# Designing a nanobody against a viral translation initiation factor

The target is translation initiation factor 1 from Marseillevirus LCMAC202, or possibly one domain of it. The binding site spans several strands, a helical stretch and a loop.

Target sequence: MNTLNFTAKNPFNPVNIDEDDQKTYKLHLHVQQRNARQRITTLTGLPNTYDFKTLLKDIKKRYCCSGFVADDLKATDNRFNKLLQFTGDQRNSIAKYLVAQKVAEQKDITIHGY

Starting nanobody sequence: QVQLQESGGGLVQAGGSLRLSCAASGITSDRYNLAWYRQTPGKQRERIAIIGVIGETEYVDSVKGRFTISRDDAKNTMYLQMNSLIPEDTAVYYCNLILYEDEGSENFWGRGTQVTVSS

This is the structural model for those sequences.
């Protein structure tokens, strides 16, 4: 819980490098076999207020897949109770995308086989 | 328009079993979660089981091990197998469908089916 952090804008240090780092999240990528021929990738750990529309549109275009936002049934924190689901095994592609777009650092992304 | 129809409710002795069904019509995609809720008079409707878009299931503790949710996507039908029933399971049972678009969702509800467990 942030207190009233009225971050006083420091006029002597106008570049706020930490603001870019404040968007890094602890993210998880899983793959599951939907049937004998189809796999799906799930991404969890983004807050419910994240701009999923832009994220979905960009990933779907870049990797020629489909995707949507659904409820994360395993979530215990109601601020992080959504997941994104994508067709195919997109774990490595999505991890690279997330790092390149500064959503997360590689160390904050866990790629699960299972 | 999505419509849900429950069946399989009724009167059963404690220790017995019932299988509830929920048939869905008017669904436009396979992107949906399915859940069973129950409600006793004077209390809020409680979700007791859910089966997710990726096939994951979750149960509340009071039914875990006794109830099993499943889905048959070819028939757009969900089931709740209810074993080892106790009088506290007496309630109106509702099926719920959560239909997902790329983002956002819409909830649909059945009319409910009464389950009564006698001692």
């Amino acid at each position: 819980m942030n207190t009233l952090n009225f971050t006083a804008k420091n006029p002597f240090n106008p570049v706020n490098i930490d603001e870019d780092d404040q968007k890094t999240y602890k993210l998880h990528l899983h793959v599951q076999q939907r049937n004998a021929r189809q796999r799906i990738t799930t991404l969890t750990g983004l807050p419910n207020t994240y701009d999923f529309k832009t994220l979905l549109k960009d990933i779907k275009k870049r990797y020629c897949c489909s995707g949507f936002v659904a409820d994360d049934l395993k979530a215990t924190d109601n601020r992080f109770n959504k997941l994104l689901q994508f067709t195919g095994d997109q774990r490595n592609s999505i991890a690279k995308y997330l790092v390149a777009q500064k959503v997360a650092e590689q160390k904050d992304i866990t790629i699960h086989g299972y | 328009q999505v419509q849900l129809q429950e069946s399989g409710g009724g009167l059963v002795q404690a220790g017995g079993s019932l299988r509830l069904s929920c048939a869905a019509s008017g669904i436009t995609s396979d992107r949906y979660n399915l859940a069973w809720y129950r409600q006793t008079p004077g209390k809020q409707r409680e979700r007791i089981a859910i089966i997710g878009v990726i096939g994951e299931t979750e149960y509340v503790d009071s039914v875990k091990g006794r109830f099993t949710i499943s889905r048959d996507d070819a028939k757009n039908t969900m089931y709740l197998q209810m074993n080892s029933l106790i009088p506290e399971d007496t309630a109106v049972y509702y099926c719920n469908l959560i239909l997902y678009e790329d983002e956002g969702s819409e909830n649909f509800w059945g009319r409910g089916t009464q389950v009564t467990v006698s001692s």

The target's strands contribute Gln32, Arg34, Ile40, Thr42, Gly67 to Asp71, Leu83 and Gln85. Phe52, Lys53, Leu56 and Lys60 are helical, while Leu73 and Lys74 lie in the loop. Numbering runs sequentially along each chain and follows no antibody scheme.

Every structure and outcome here is a computer prediction, and none has been measured in a laboratory. Each step edits the nanobody and compares the result with the working design, the best one so far.

## Step 1: D30L, I98R and Y100K

What happens with leucine in CDR1 and two positive side chains in CDR3? The variant is predicted to bind far worse, and the starting nanobody remains the working design.

Originally, binder Asp30 forms a salt bridge with target Arg34, and binder Ile98 grazes target Asp71. Binder Tyr100 lies against the target's Phe68, Ala70 and Asp71, hydrogen bonding to Asp71 at its backbone and side chain. The variant has no reliable placement, and the blame cannot be divided among its edits.

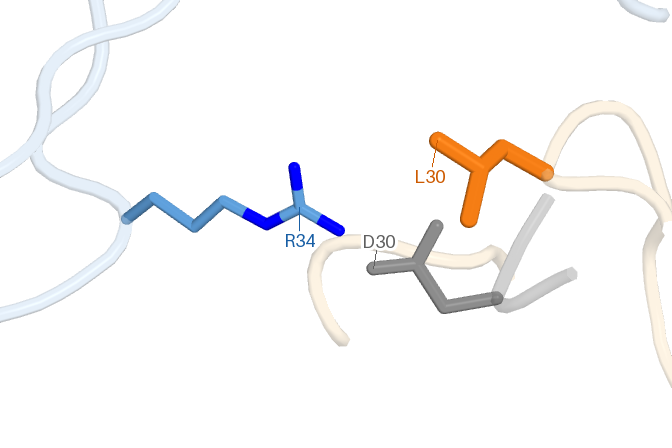
D30L beside target Arg34, laid onto the earlier design's pose, with the old side chain gray, the new one orange and the target's residues blue. Dashes in these pictures mark polar contacts in a single prediction; some don't hold up in repeat predictions, and the text doesn't count them.

## Step 2: D30N and Y100R

How does the design fare with asparagine at 30 and arginine at 100? Predicted binding is far worse, so both edits are dropped.

No dependable complex emerges. Asparagine lacks the charge for a salt bridge with target Arg34. Arginine could in principle pair with target Asp71, but may be a poor substitute for a flat ring against Phe68 and Ala70. Either edit could be responsible.

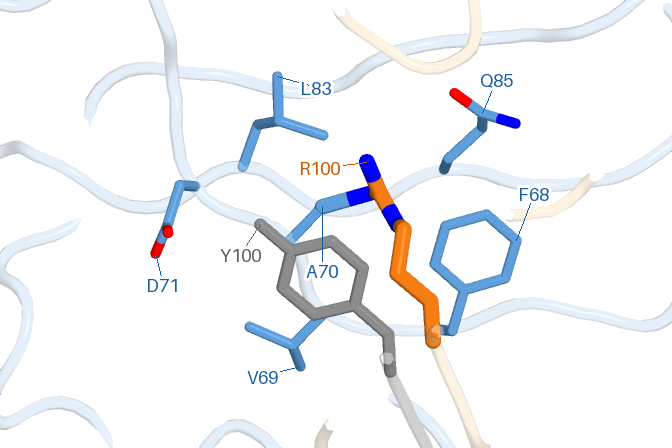
Y100R with target Phe68, Val69, Ala70, Asp71, Leu83 and Gln85.

## Step 3: G52V

What does valine do in place of this CDR2 glycine? It is predicted to make binding far worse and is set aside.

Binder Gly52 only brushes target Leu73, yet with valine the nanobody finds no convincing position. A branched side chain may crowd the spot or disturb a loop shape that glycine allows.

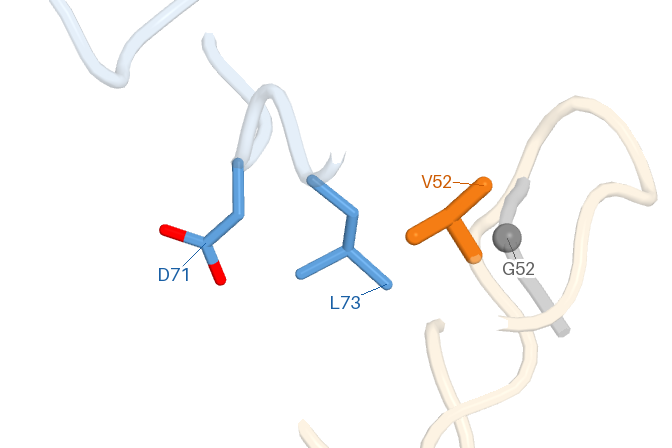
G52V near target Asp71 and Leu73.

## Step 4: E58L

What follows when a CDR2 glutamate becomes leucine? The variant is predicted to bind better and becomes the working design.

Binder Glu58 rests against target Leu73 and Lys74, with a salt bridge to the lysine. Leu58 keeps only the Leu73 contact. Nearby, binder Val53 gains target Ala70, and binder Ile54 settles against target Gln32 with a backbone hydrogen bond. Pairing two leucines, along with this adjustment of CDR2, appears to outweigh the salt bridge.

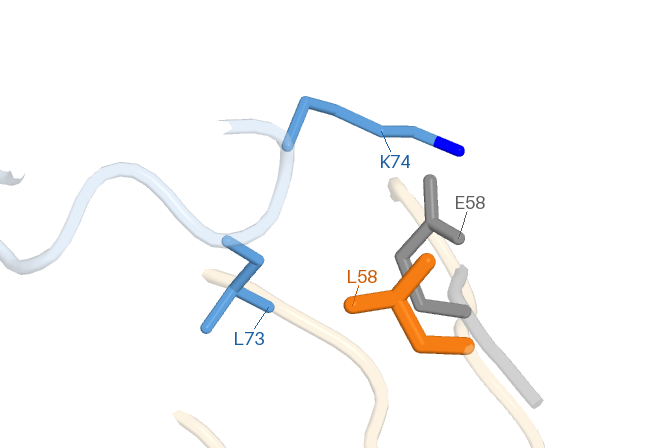
E58L beside target Leu73 and Lys74.

## Step 5: G52N, E56L and D102S

What comes of two CDR2 edits plus a serine in CDR3? The trio is predicted to bind far worse, and none is kept.

In the working design, binder Gly52 and Glu56 border target Leu73. Binder Asp102 makes a salt bridge with target Lys60 and a backbone-to-backbone hydrogen bond with target Val69. Serine cannot supply that charge, but the variant's placement is too uncertain to show which edit matters.

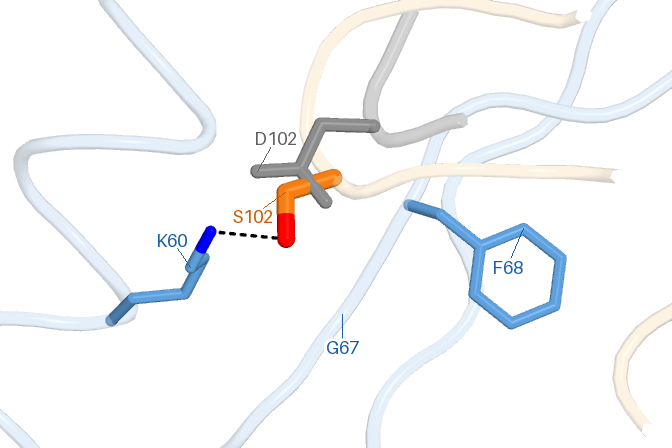
D102S with target Lys60, Gly67 and Phe68.

## Step 6: I50V, L58I and Y100E

How do two modest hydrophobic swaps combine with glutamate at 100? Far worse binding is predicted, and the working design stays.

Binder Ile50 and Leu58 both lean on target Leu73, and their replacements change the size or branching there. Glu100 removes the ring and brings negative charge toward target Asp71. That repulsion is a plausible cause, though no trustworthy structure confirms it.

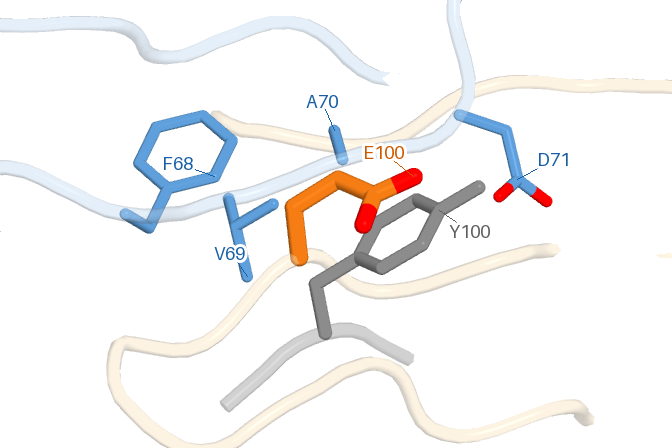
Y100E with target Phe68, Val69, Ala70 and Asp71.

## Step 7: R31N

What is the effect of shortening this CDR1 arginine to asparagine? The variant is predicted to bind far worse and is not adopted.

Binder Asn31 still meets target Phe68, as the arginine does, so the losses lie elsewhere. Binder Asp30 trades its salt bridge with target Arg34 for a backbone hydrogen bond, binder Val53 leaves target Ala70, and binder Tyr100 loses its bond to the backbone of target Asp71. The edit seems to shift all three loops.

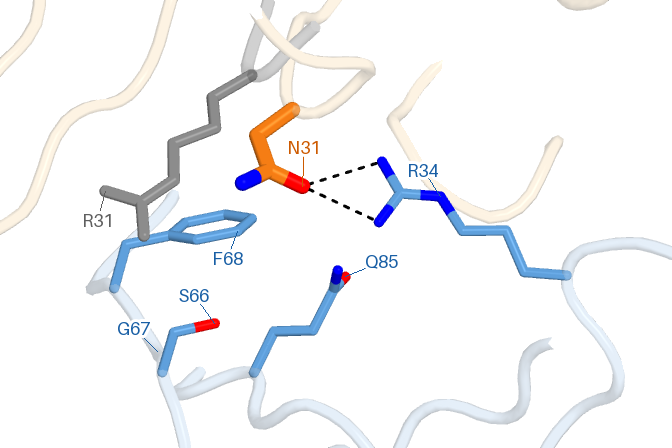
R31N among target Arg34, Ser66, Gly67, Phe68 and Gln85.

## Step 8: R31N, E103A and G104S

What if the same asparagine comes with two CDR3 edits? This combination is predicted to bind better, and all three edits enter the working design.

Binder Asn31 stays against target Phe68, and binder Ala103 touches target Lys53, as the glutamate does. Position 104 has no lasting contact before or after. The Asp30 salt bridge disappears again, but the binder's Val53 and Tyr100 keep their contacts.

The comparison with step 7 credits the two CDR3 edits jointly. They may steady the loop, although no new contact explains the gain.

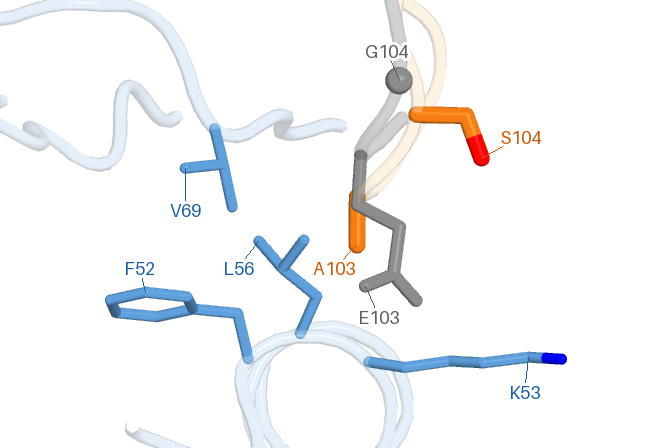
E103A and G104S near target Phe52, Lys53, Leu56 and Val69.

## Step 9: E56V

How does valine compare with glutamate at this CDR2 position? Predicted binding is worse, so Glu56 stays.

Both side chains lie against target Leu73 and Lys74, but with valine, binder Val53 loses target Ala70. Glutamate may suit the neighborhood of the positive lysine, even without a salt bridge.

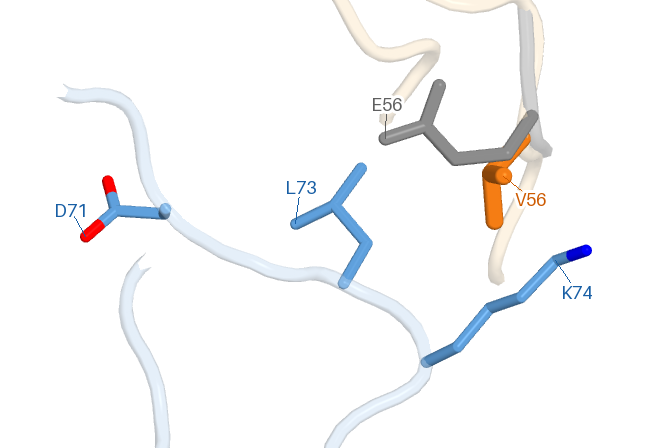
E56V beside target Asp71, Leu73 and Lys74.

## Step 10: E56L

What about leucine in the same place? It too is predicted to bind worse and is discarded.

The contacts with target Leu73 and Lys74 persist. Binder Ile54 gains target Ile40 but loses its backbone bond to target Gln32, while binder Val53 parts from target Phe68 and Ala70. Both hydrophobic replacements seem to unsettle CDR2, so what helps at 58 does not transfer to 56.

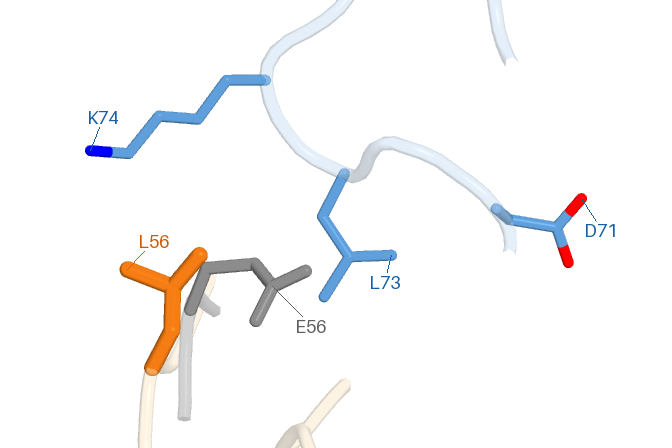
E56L beside target Asp71, Leu73 and Lys74.

## Step 11: G52N, V53H and L58F

What do three larger side chains do to CDR2? Together they are predicted to bind worse, leaving the working design unchanged.

Binder Asn52 skims target Leu73, like the glycine. Binder His53 keeps target Phe68 and hydrogen bonds to Gln85, but gives up Ala70. Binder Phe58 reaches target Lys74 as well as Leu73. Meanwhile, binder Glu56 gains a salt bridge with Lys74 and leaves Leu73, and binder Ile54 loses its backbone bond to target Gln32. The new contacts apparently fail to repay the old fit.

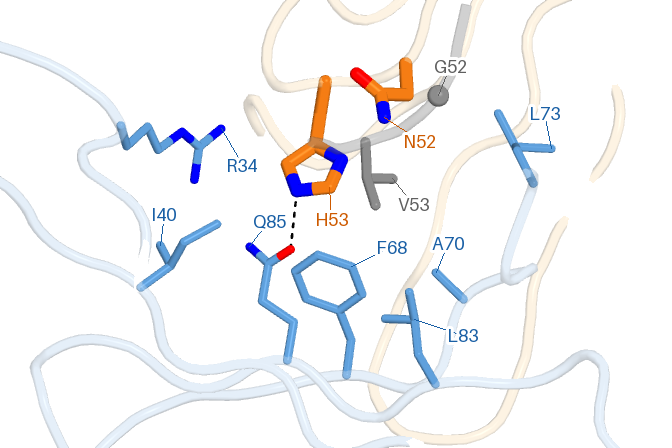
V53H and G52N with target Arg34, Ile40, Phe68, Ala70, Leu73, Leu83 and Gln85.

## Step 12: I51L, I54Q and L58Y

How does CDR2 respond to leucine, glutamine and tyrosine? Predicted binding is about the same, and the edits are not taken up.

Binder position 51 loses its faint touch on target Leu73, while Tyr58 maintains contact with that leucine. Binder Gln54 hydrogen bonds to target Gln32, replacing the isoleucine's packing and backbone bond. These positions seem to allow some variety, though gains and losses could be cancelling.

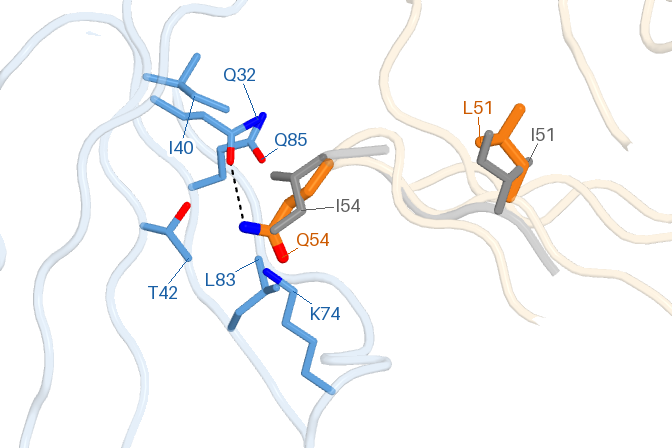
I54Q and I51L with target Gln32, Ile40, Thr42, Lys74, Leu83 and Gln85.

## Step 13: Y100D

What happens when aspartate alone replaces the CDR3 tyrosine? The variant is predicted to bind far worse, and Tyr100 is retained.

The complex can no longer be modelled with confidence. Aspartate is short and negative, so it probably fails to cover target Phe68 and Ala70 while also repelling Asp71. This single edit shows that a change at 100 is enough to undo the predicted interface.

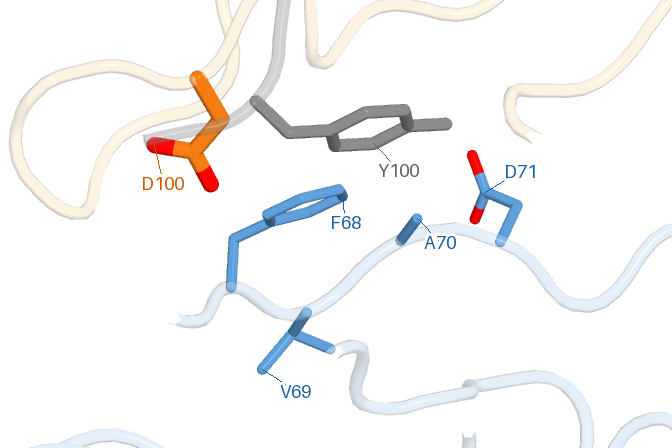
Y100D laid onto the earlier design's pose, with target Phe68, Val69, Ala70 and Asp71.

## Step 14: D102E

What does one extra methylene do to this CDR3 acid? It is predicted to make binding worse, so Asp102 stays.

Binder Glu102 preserves both the salt bridge with target Lys60 and the backbone bond with target Val69. The contacts therefore do not explain the decline. Perhaps the shorter aspartate makes them with less strain.

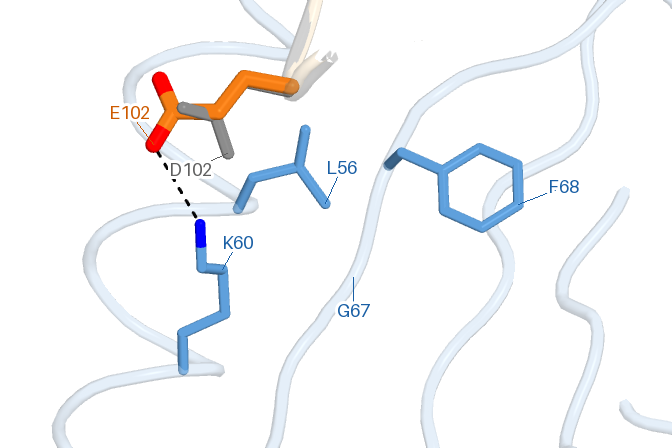
D102E with target Leu56, Lys60, Gly67 and Phe68.

## Step 15: N33D and I98F

How does an acid in CDR1 fare alongside a ring in CDR3? Binding is predicted to be far worse, and neither edit is carried forward.

Binder Asn33 lightly touches target Asp71 and Leu73, while binder Ile98 has no regular contact. The variant has no clear docking position. Asp33 might repel Asp71, or Phe98 might crowd its own neighbors.

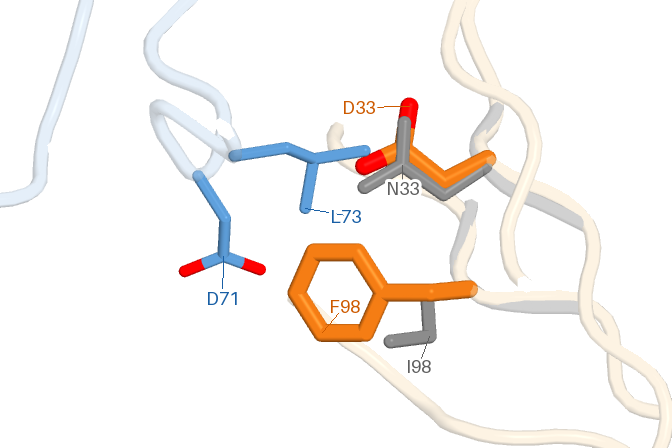
N33D and I98F laid onto the earlier design's pose, near target Asp71 and Leu73.

## Step 16: N33F

What does phenylalanine do at 33? It leaves predicted binding essentially level, and the working design keeps Asn33.

The ring sits against target Ala70 and Leu73, where asparagine makes little contact. However, binder Val53 moves from target Ala70 to Arg34, and binder Leu58 loses Leu73. Binder Ile54 gains target Ile40 but drops its backbone bond to Gln32. The ring seems to take over surface that CDR2 already covers.

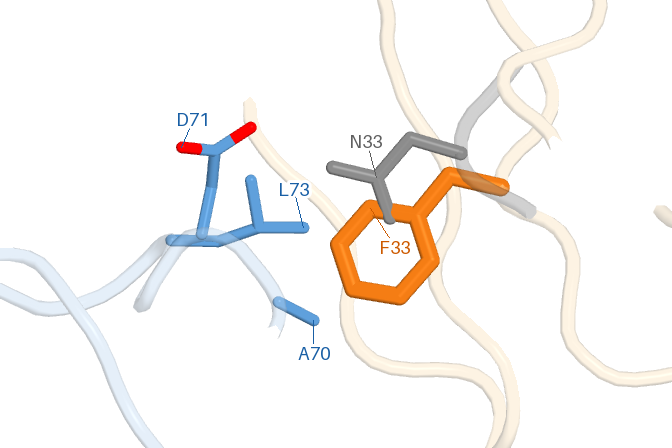
N33F with target Ala70, Asp71 and Leu73.

## Step 17: Y100P

How does proline serve at position 100? The prediction is far worse binding, and the edit is dropped.

No credible binding arrangement remains. Proline has neither the tyrosine's reach across target Phe68 and Ala70 nor a hydrogen bond donor for Asp71, and it may bend CDR3. Since it is uncharged, the position appears to need more than freedom from repulsion.

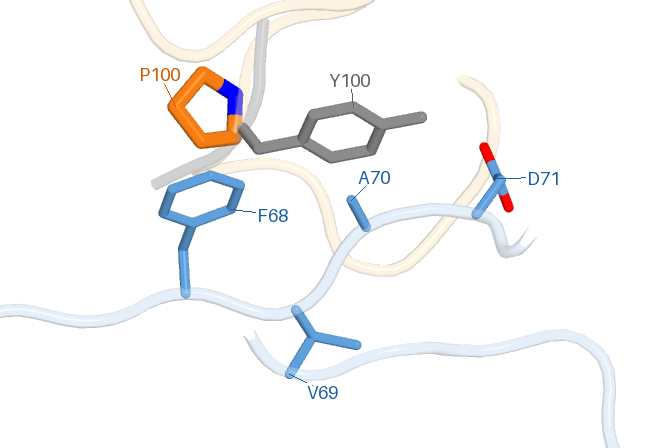
Y100P laid onto the earlier design's pose, with target Phe68, Val69, Ala70 and Asp71.

## Step 18: D30T and L34V

What comes of two branched residues in CDR1? The pair is predicted to bind better and joins the working design.

By now binder Asp30 has no persistent contact, and Thr30 only grazes target Arg34. Binder position 34 makes no steady contact with either side chain. The main gain is in CDR3, where Tyr100 adds target Val69. The effect may be indirect, through loop shape, and cannot be assigned to either edit alone.

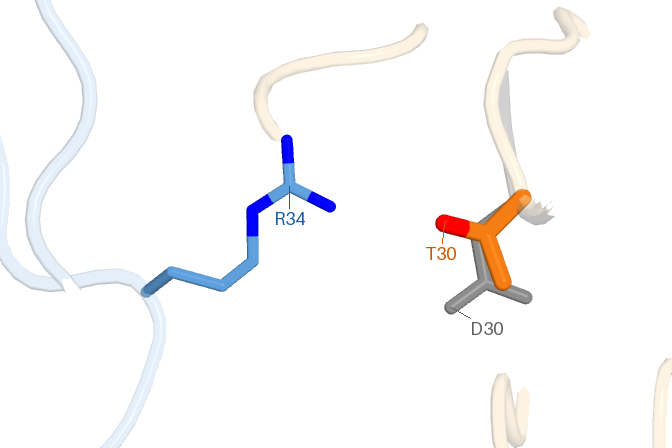
D30T beside target Arg34.

## Step 19: N31I

What does isoleucine do at position 31? The variant is predicted to bind far worse, so Asn31 remains.

Binder Ile31 touches target Phe68, just as asparagine does, but CDR2 shifts. Binder Val53 exchanges target Ala70 for Arg34, binder Glu56 loses target Lys74, and binder Leu58 loses target Leu73. As in step 7, this position seems to influence how the other loops sit.

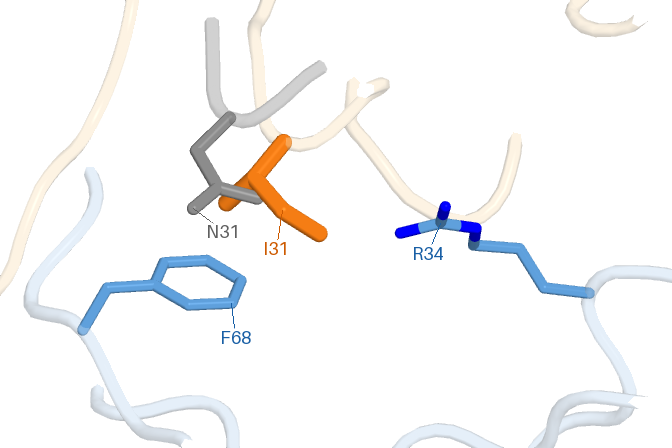
N31I with target Arg34 and Phe68.

## The resulting design

The best design overall comes from step 18 and carries D30T, R31N, L34V, E58L, E103A and G104S. It is predicted to bind far better than the starting nanobody, with a confidently modelled interface.

Final nanobody sequence: QVQLQESGGGLVQAGGSLRLSCAASGITSTNYNVAWYRQTPGKQRERIAIIGVIGETLYVDSVKGRFTISRDDAKNTMYLQMNSLIPEDTAVYYCNLILYEDASSENFWGRGTQVTVSS

In this complex, target Arg34 forms a salt bridge with the binder's framework Asp73 and a hydrogen bond with the backbone of binder Val53.

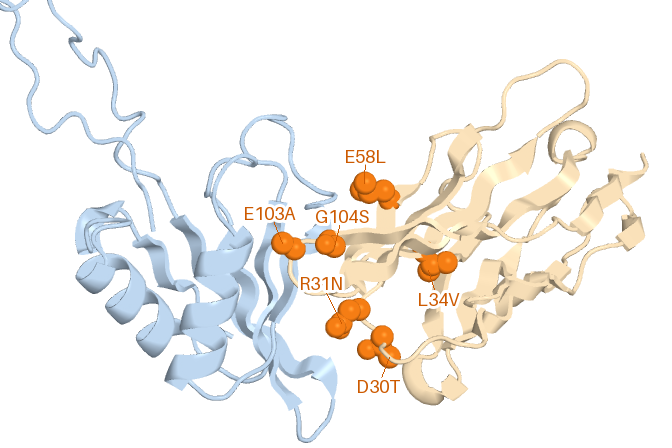
The whole final complex, with the target pale blue, the binder pale orange and the side chains that differ from the start as orange spheres.

## What this target wants from a binder

The predictions favor a CDR3 anchored on the target strand from Phe68 to Asp71. Binder Tyr100 supplies a ring for packing and hydrogen bonds to Asp71, and every variant that replaces it fares far worse. Binder Asp102 pairs with target Lys60 and the Val69 backbone, and is preferred to the longer glutamate. Ala103, beside target Lys53, is favored together with Ser104.

In CDR2, the predictions favor hydrophobic Ile50 and Leu58 around target Leu73, with glutamate kept at 56 near target Lys74. Binder Val53 covers target Phe68 and Ala70, while binder Ile54 meets target Gln32 and Ile40. Glycine remains the safest choice at 52.

In CDR1, Asn31 suits target Phe68, but only with the accompanying CDR3 edits, and Thr30 and Val34 are favored as a pair.

The predictions argue against losing Tyr100, and against valine at 52, valine or leucine at 56 and isoleucine at 31. They also give no automatic reward for salt bridges or added bulk, since an edit can keep its own contacts and still cost those of a neighboring loop.